# Reading an antibody–adhesin interface through its variants

Our target is an adhesin from Burkholderiaceae, possibly just one domain of it: MKSLLTIALFLLPMVARAEVTSETFCFSSGSEHPINFEMRTYYDSTIKFSSAFVKYQNAKRPIPLVLDNSTSETPSEDASDQETTTWIEVFNGQATGEYEMITQGTQVSSMVYTSKKKNKKTGFVLNTSAMAEGDCKW

Our starting antibody Fv, with VH and VL each numbered sequentially: VH: EVQLQQSGPELEKPGASVKISCKASGYTFTRYTMNWVKQSNGKSLEWIGNIRPYTDDTSYNQKFKGRATLTVDKSSSTAYMQLKSLTSEDSAVYYCARSVSSLNRLYYWGQGTTLTVSS VL: DIQMTQSPASLSASVGETVTITCRASKNIEWFLAWYQQKQGKSPQLLVYNAKILKEGVPSRFSGSGSGTQFSLKINSLQPEDFGSYYCQHFYDDPITFGGGTKLEIK

Every structure and every effect on binding here is computed, and none is measured.

## The VH loops and the edge of the site

We change the binder by three mutations: VH Arg31 to Ile, VH Ser101 to His and VL Phe32 to Leu. What follows for predicted binding is impairment. In the starting design, VH Arg31 hydrogen bonds to target Asn69, and VH Ser101 to target Glu100. VL Phe32 lies against target Val112, Lys121, Thr122 and Gly123. Isoleucine has no side-chain donor, histidine needs more room than serine, and leucine covers less surface than phenylalanine. The variant cannot be placed reliably on the target, and we cannot tell which mutation is responsible.

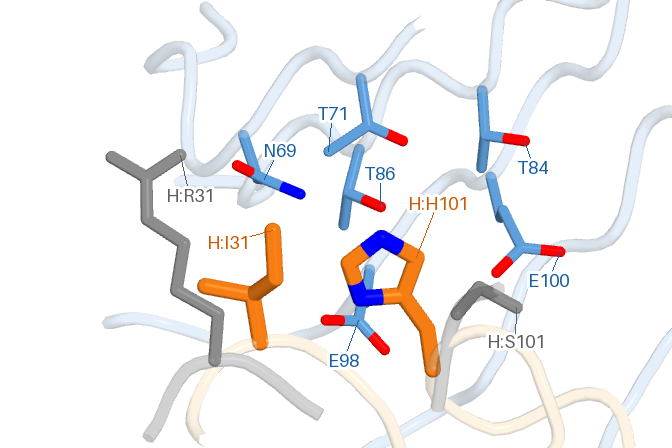
VH Ser101 to His and VH Arg31 to Ile near target Asn69 and Glu100, with old side chains in gray, new ones in orange and target residues in blue. Throughout, dashed lines are the polar contacts of just the one model drawn; the text goes by what most predictions agree on, which may be fewer bonds.

For the binder carrying VH Arg31 to Lys, VH Tyr107 to Lys and VL Glu56 to Asp, predicted association is disfavored relative to the parent sequence, our best design so far. VL Glu56 rests on target Pro75 and hydrogen bonds to target Gln104, while VH Tyr107 only grazes target Gln82 and Ile102. Two of these mutations preserve charge, but aspartate has less reach than glutamate, and lysine lacks arginine's flat array of donors. Geometry may matter as well as charge, although the modelled complex is too uncertain to show it.

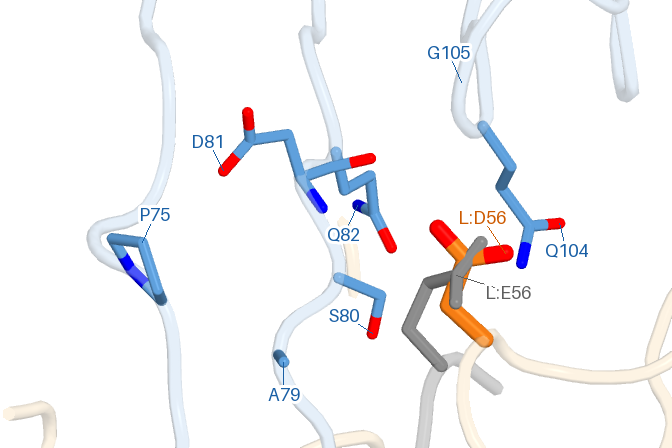
VL Glu56 to Asp, with target Pro75, Ser80 and Gln104 among the residues drawn.

Now take VL Phe91 to Tyr and its predicted consequence for complex formation: a loss. This phenylalanine hardly reaches target Lys121, yet one added hydroxyl leaves us without a dependable binding arrangement. The contacts with the target do not explain that.

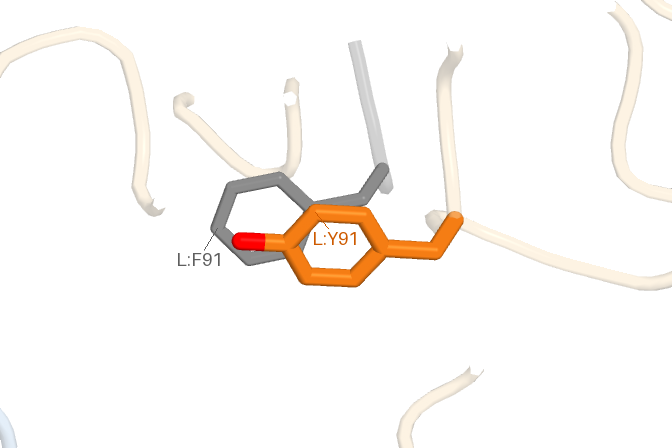
VL Phe91 to Tyr, with no target residue near enough to draw.

Here is the call for VH Ser101 to Asp, VL Ile53 to Val and VL Leu54 to Ile: predicted binding is down. VL Ile53 leans on target Ser109, and VL Leu54 just brushes target Gln104. The obvious suspect is the aspartate, which puts a negative charge where serine bonded to target Glu100. But with three mutations and no trustworthy placement, repulsion is only a hypothesis.

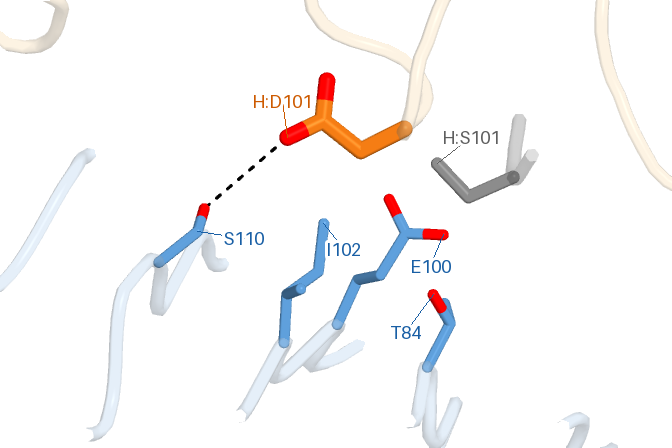
VH Ser101 to Asp, shown with target Thr84, Glu100, Ile102 and Ser110.

## The VL loops

We change the binder by VL Asp93 to Tyr, and the expected result is impaired binding. The aspartate has no lasting contact with the target, and the variant's position is unresolved. Replacing a small acid with a large ring could disturb the loop itself, but the interface offers no explanation.

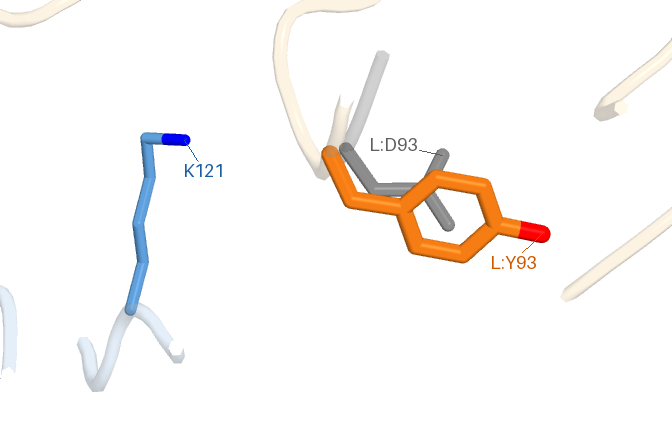
VL Asp93 to Tyr beside target Lys121.

With VH Arg105 to Phe and VL Trp31 to Asp, the computed association is less favorable than for the parent sequence. VH Arg105 forms a salt bridge with target Glu100, and VL Trp31 spreads over target Val112, Gly123 and Phe124. So we have removed a positive charge facing an acid, and put a charge where a ring covered a largely nonpolar patch. Either could be costly, and no clear complex emerges to help us separate them.

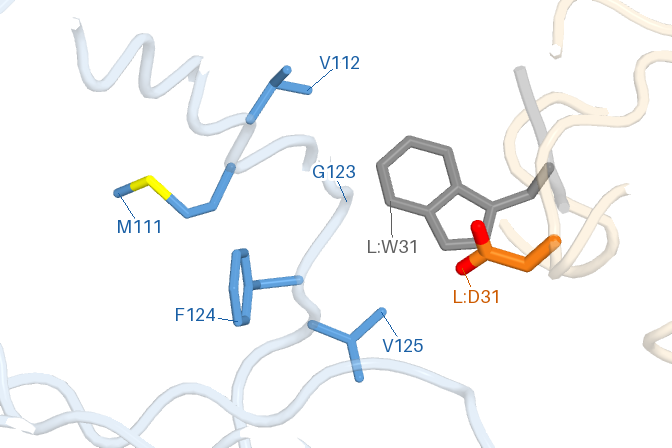
VL Trp31 to Asp at target Val112, Gly123 and Phe124.

Consider VL Phe32 to Tyr and its effect on the modelled complex: a loss. We have no reliable view of the new contacts. The original ring fits against target Val112 and the stretch from Lys121 to Gly123, so one reading is that this spot lacks the room, or the polar partner, for a hydroxyl.

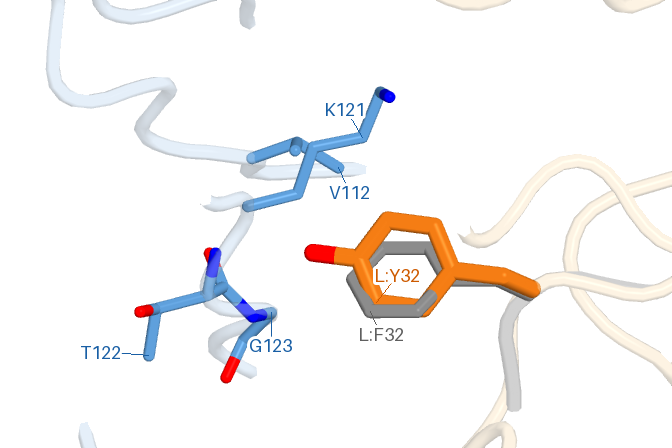
VL Phe32 to Tyr, with the variant laid onto the earlier design's pose beside target Val112, Lys121, Thr122 and Gly123.

## Around target Glu98, Ser109 and Val112

The call for VH Tyr32 to Val with VH Ser102 to Thr is that predicted binding is up. At VH position 32, the tyrosine's contact with target Thr71 gives way to a faint touch on target Asn69. At VH position 102, threonine keeps the hydrogen bond to target Glu98 and also packs against that residue. Nearby, VH Val100 settles onto target Thr84.

Notice what threonine offers: serine's hydroxyl, plus a methyl group to fill space. That is an attractive explanation, though neither mutation is tested alone. We carry both forward in the new parent sequence.

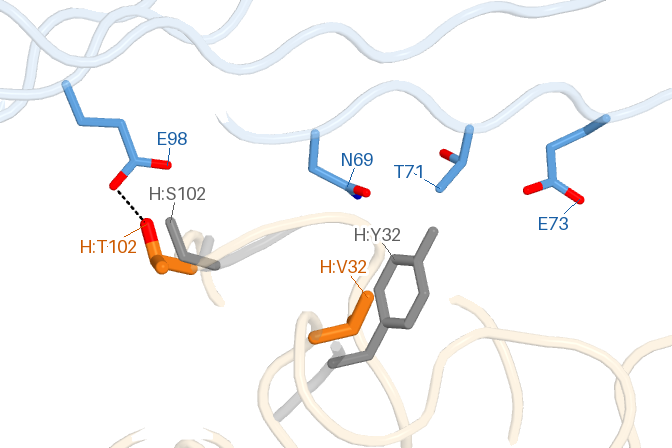
VH Ser102 to Thr and VH Tyr32 to Val, with target Asn69, Thr71, Glu73 and Glu98.

We change this parent by VL Ile53 to Leu. What follows for predicted binding is severe impairment. The isoleucine now only skims target Gln104 and Ser109, and leucine is merely its isomer, yet the variant finds no convincing placement. Such light contacts cannot account for so large an effect.

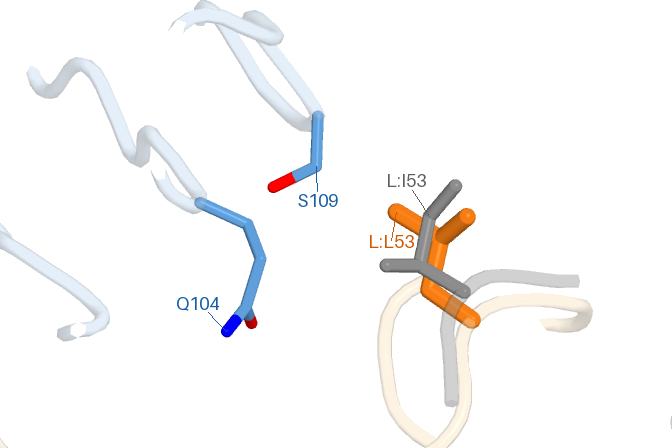
VL Ile53 to Leu next to target Gln104 and Ser109.

For the binder carrying VL Phe32 to Arg, predicted association is strongly disfavored. In the parent sequence, the ring sits against target Val112 and Lys121. The new contacts are uncertain, but arginine would bring a positive charge up to a lysine and a nonpolar valine. Together with the tyrosine result, this suggests that the position prefers a nonpolar side chain.

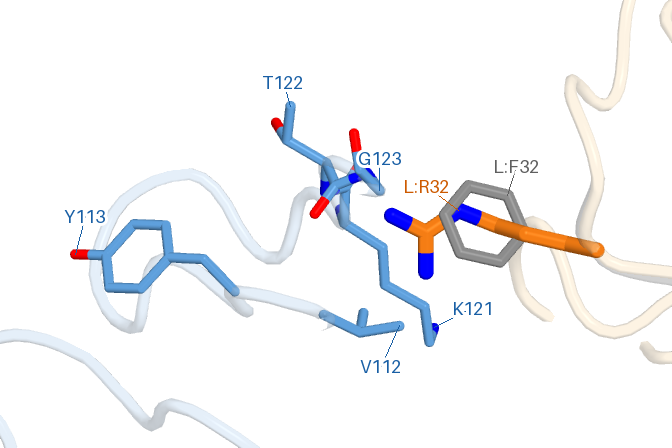
VL Phe32 to Arg, with the variant laid onto the earlier design's pose near target Val112 and Lys121.

## Around target Glu100 and Lys121

Take VH Arg105 to Phe, this time alone, and its predicted consequence for binding: a loss. The salt bridge to target Glu100 disappears, and the phenylalanine finds no stable partner. The whole binder shifts. VH Tyr107 and Tyr108 meet target Pro75, and VH Thr102 gains a backbone hydrogen bond to target Glu100. However, that threonine loses its bond to target Glu98, VH Val100 leaves target Thr84, and VH Arg31 lets go of the backbone of target Asp68. We can infer that the salt bridge helps hold the binder in register.

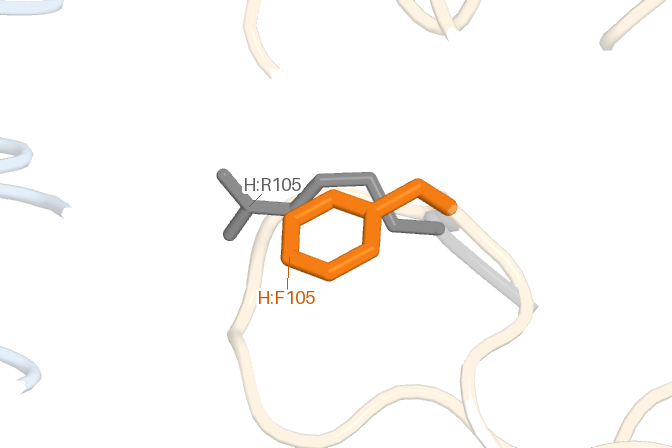
VH Arg105 to Phe, with the old binder laid onto the new pose and no target residue close enough to draw.

Here is the call for VL Tyr92 to Trp: predicted binding is flat. Tyrosine makes only marginal contact with target Lys121, while the tryptophan variant has a backbone hydrogen bond to it. Elsewhere, VH Val100 gains contact with target Glu73, and VL Glu56 loses its bond to target Gln104. These changes may simply cancel, and we keep the parent sequence.

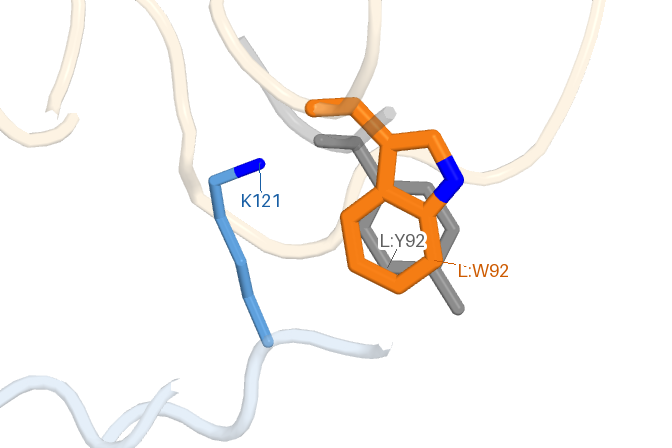
VL Tyr92 to Trp alongside target Lys121.

We change the binder by VH Val100 to Thr, and what follows in the prediction is enhanced binding. Valine rested on target Thr84. Threonine instead hydrogen bonds to target Glu100 and packs against target Ile102. The two side chains have nearly the same shape, but threonine has a polar branch for the acid and a nonpolar branch for the isoleucine, which probably explains the gain.

The neighbors adjust too. VH Arg52 forms a salt bridge with target Glu98, VH Val2 touches target Glu73, and VH Ser101 trades a hydrogen bond to target Glu100 for one to target Thr86. Bonds from VH Arg31 to target Asp68 and from VH Tyr108 to target Glu73 are lost. This variant becomes the parent sequence.

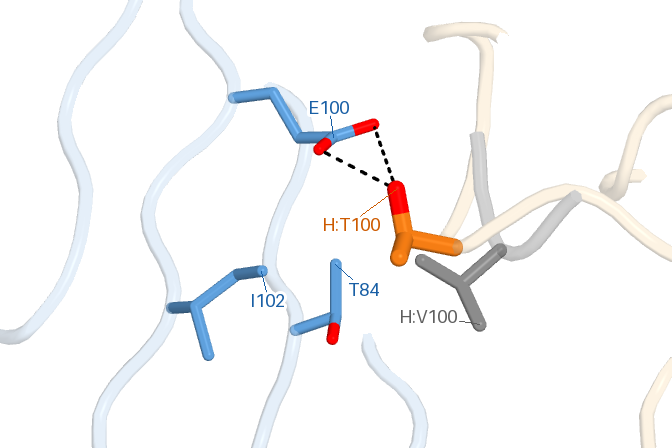
VH Val100 to Thr among target Thr84, Glu100 and Ile102.

For the binder carrying VH Leu103 to Val, VH Tyr107 to Gln and VL Phe32 to Leu, predicted association is favored over the parent sequence. All three side chains get smaller. VH Val103 keeps the backbone bond to target Glu100 and the packing on target Glu100 and Val112, but no longer reaches target Lys121. VH Gln107 preserves a hydrogen bond to target Gln82 without the ring's packing. VL Leu32 stays on target Lys121 and releases target Val112.

Meanwhile, VL Trp31 moves from target Val112 onto target Phe124 and Val125, and VL Tyr92 comes to rest on target Lys120. Perhaps less bulk lets the VL loops seat differently. Remember that VL Leu32 also appeared in our first variant, which fared worse, so we credit only the combination. All three mutations go forward.

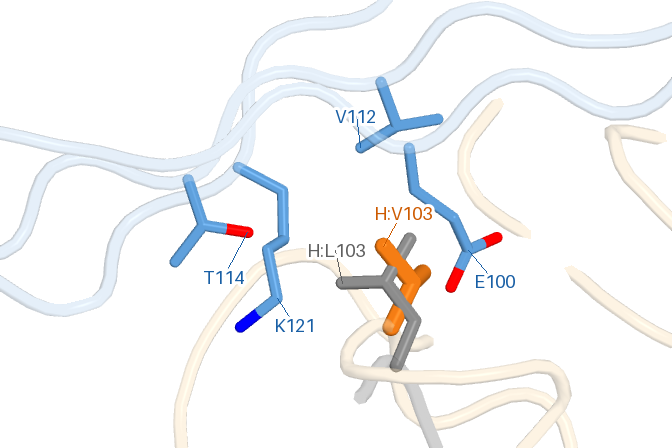
VH Leu103 to Val with target Glu100, Val112, Thr114 and Lys121.

## Backbone contacts and their neighbors

Now VL Tyr92 to Ile, and its predicted consequence for complex formation: no real difference. The packing on target Lys120 goes, but a hydrogen bond between this residue's backbone and that of target Lys121 remains. A backbone bond needs no particular side chain, which may be why both tryptophan and isoleucine are tolerated. The parent sequence stays.

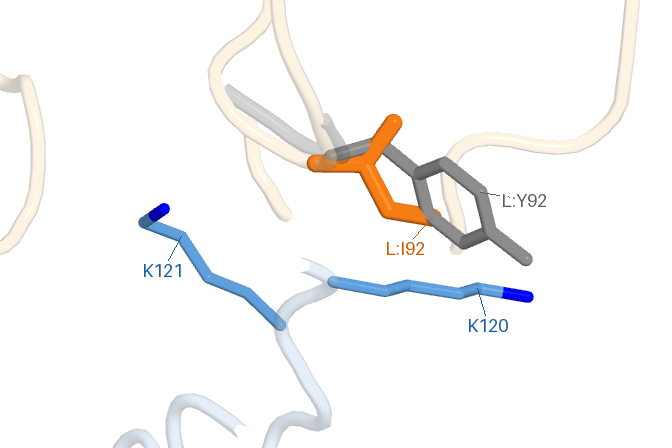
VL Tyr92 to Ile near target Lys120 and Lys121.

The call for VH Ser101 to Leu with VL Phe91 to Tyr is that predicted binding is sharply down. The serine bonds to target Thr86 and, through its backbone, to target Glu100. Leucine keeps neither bond and lies against target Asn69 instead. Next door, VH Thr102 loses its bonds to target Glu98 and Glu100, and VH Thr100 shifts its packing from target Ile102 to Glu100. VL Tyr91, like the phenylalanine, scarcely meets target Lys121. The bulky leucine seems to dislodge the loop, but the tyrosine was unfavorable alone and may share the blame.

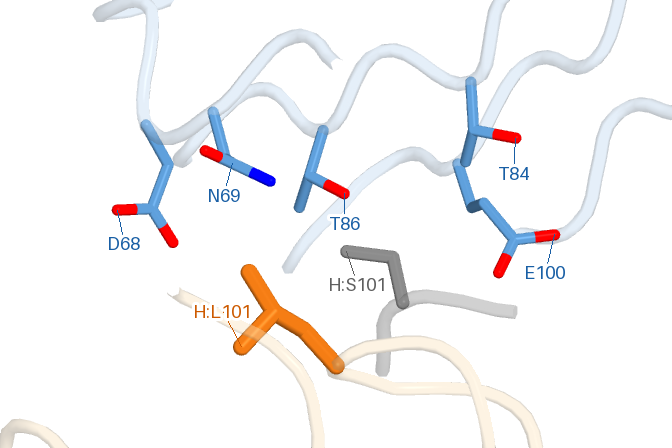
VH Ser101 to Leu, with target Asn69, Thr86 and Glu100 among the residues drawn.

## The interface as a whole

Our best design carries VH Tyr32 to Val, Val100 to Thr, Ser102 to Thr, Leu103 to Val and Tyr107 to Gln, along with VL Phe32 to Leu. Its predicted binding is far better than at the start, and its interface is modelled with confidence.

Here is its sequence: VH: EVQLQQSGPELEKPGASVKISCKASGYTFTRVTMNWVKQSNGKSLEWIGNIRPYTDDTSYNQKFKGRATLTVDKSSSTAYMQLKSLTSEDSAVYYCARSTSTVNRLQYWGQGTTLTVSS VL: DIQMTQSPASLSASVGETVTITCRASKNIEWLLAWYQQKQGKSPQLLVYNAKILKEGVPSRFSGSGSGTQFSLKINSLQPEDFGSYYCQHFYDDPITFGGGTKLEIK

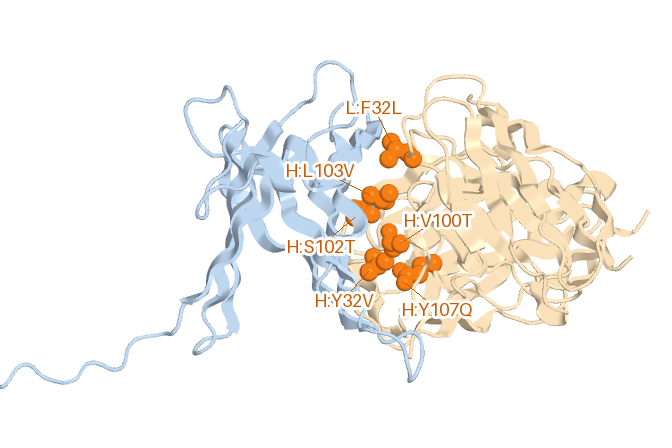
The whole final complex, with the target in pale blue, the binder in pale orange and the side chains that differ from the start as orange spheres.

So what does this target want? The predictions favor small side chains across the third VH loop, centered on target Glu100. That means hydroxyls at VH Thr100, Ser101 and Thr102, which bond to target Glu100, Thr86 and Glu98 respectively, followed by a compact nonpolar VH Val103 against target Val112. They favor arginine at VH position 105, bridging to target Glu100. In the final model, VH Arg31, Arg52 and Arg98 likewise pair with target Asp68, Glu98 and Glu73, and VH Gln107 bonds to target Gln82.

On the VL side, the favored design has a broad ring at Trp31, covering target Gly123 to Val125, and a nonpolar side chain at position 32 against target Lys121. VL Tyr49 and Asn50 supply hydrogen bonds to target Gln104, Ser109 and Ser110, while VL position 92 accepts several bulky side chains.

The predictions argue against removing the charge at VH position 105 or adding polarity at VL position 32. Larger or acidic residues at VH position 101 also look unpromising, though we see them only in combinations. And they favor leaving VL Ile53, Phe91 and Asp93 as they are: each has little contact with the target, yet the one substitution tried alone at each lowers predicted binding.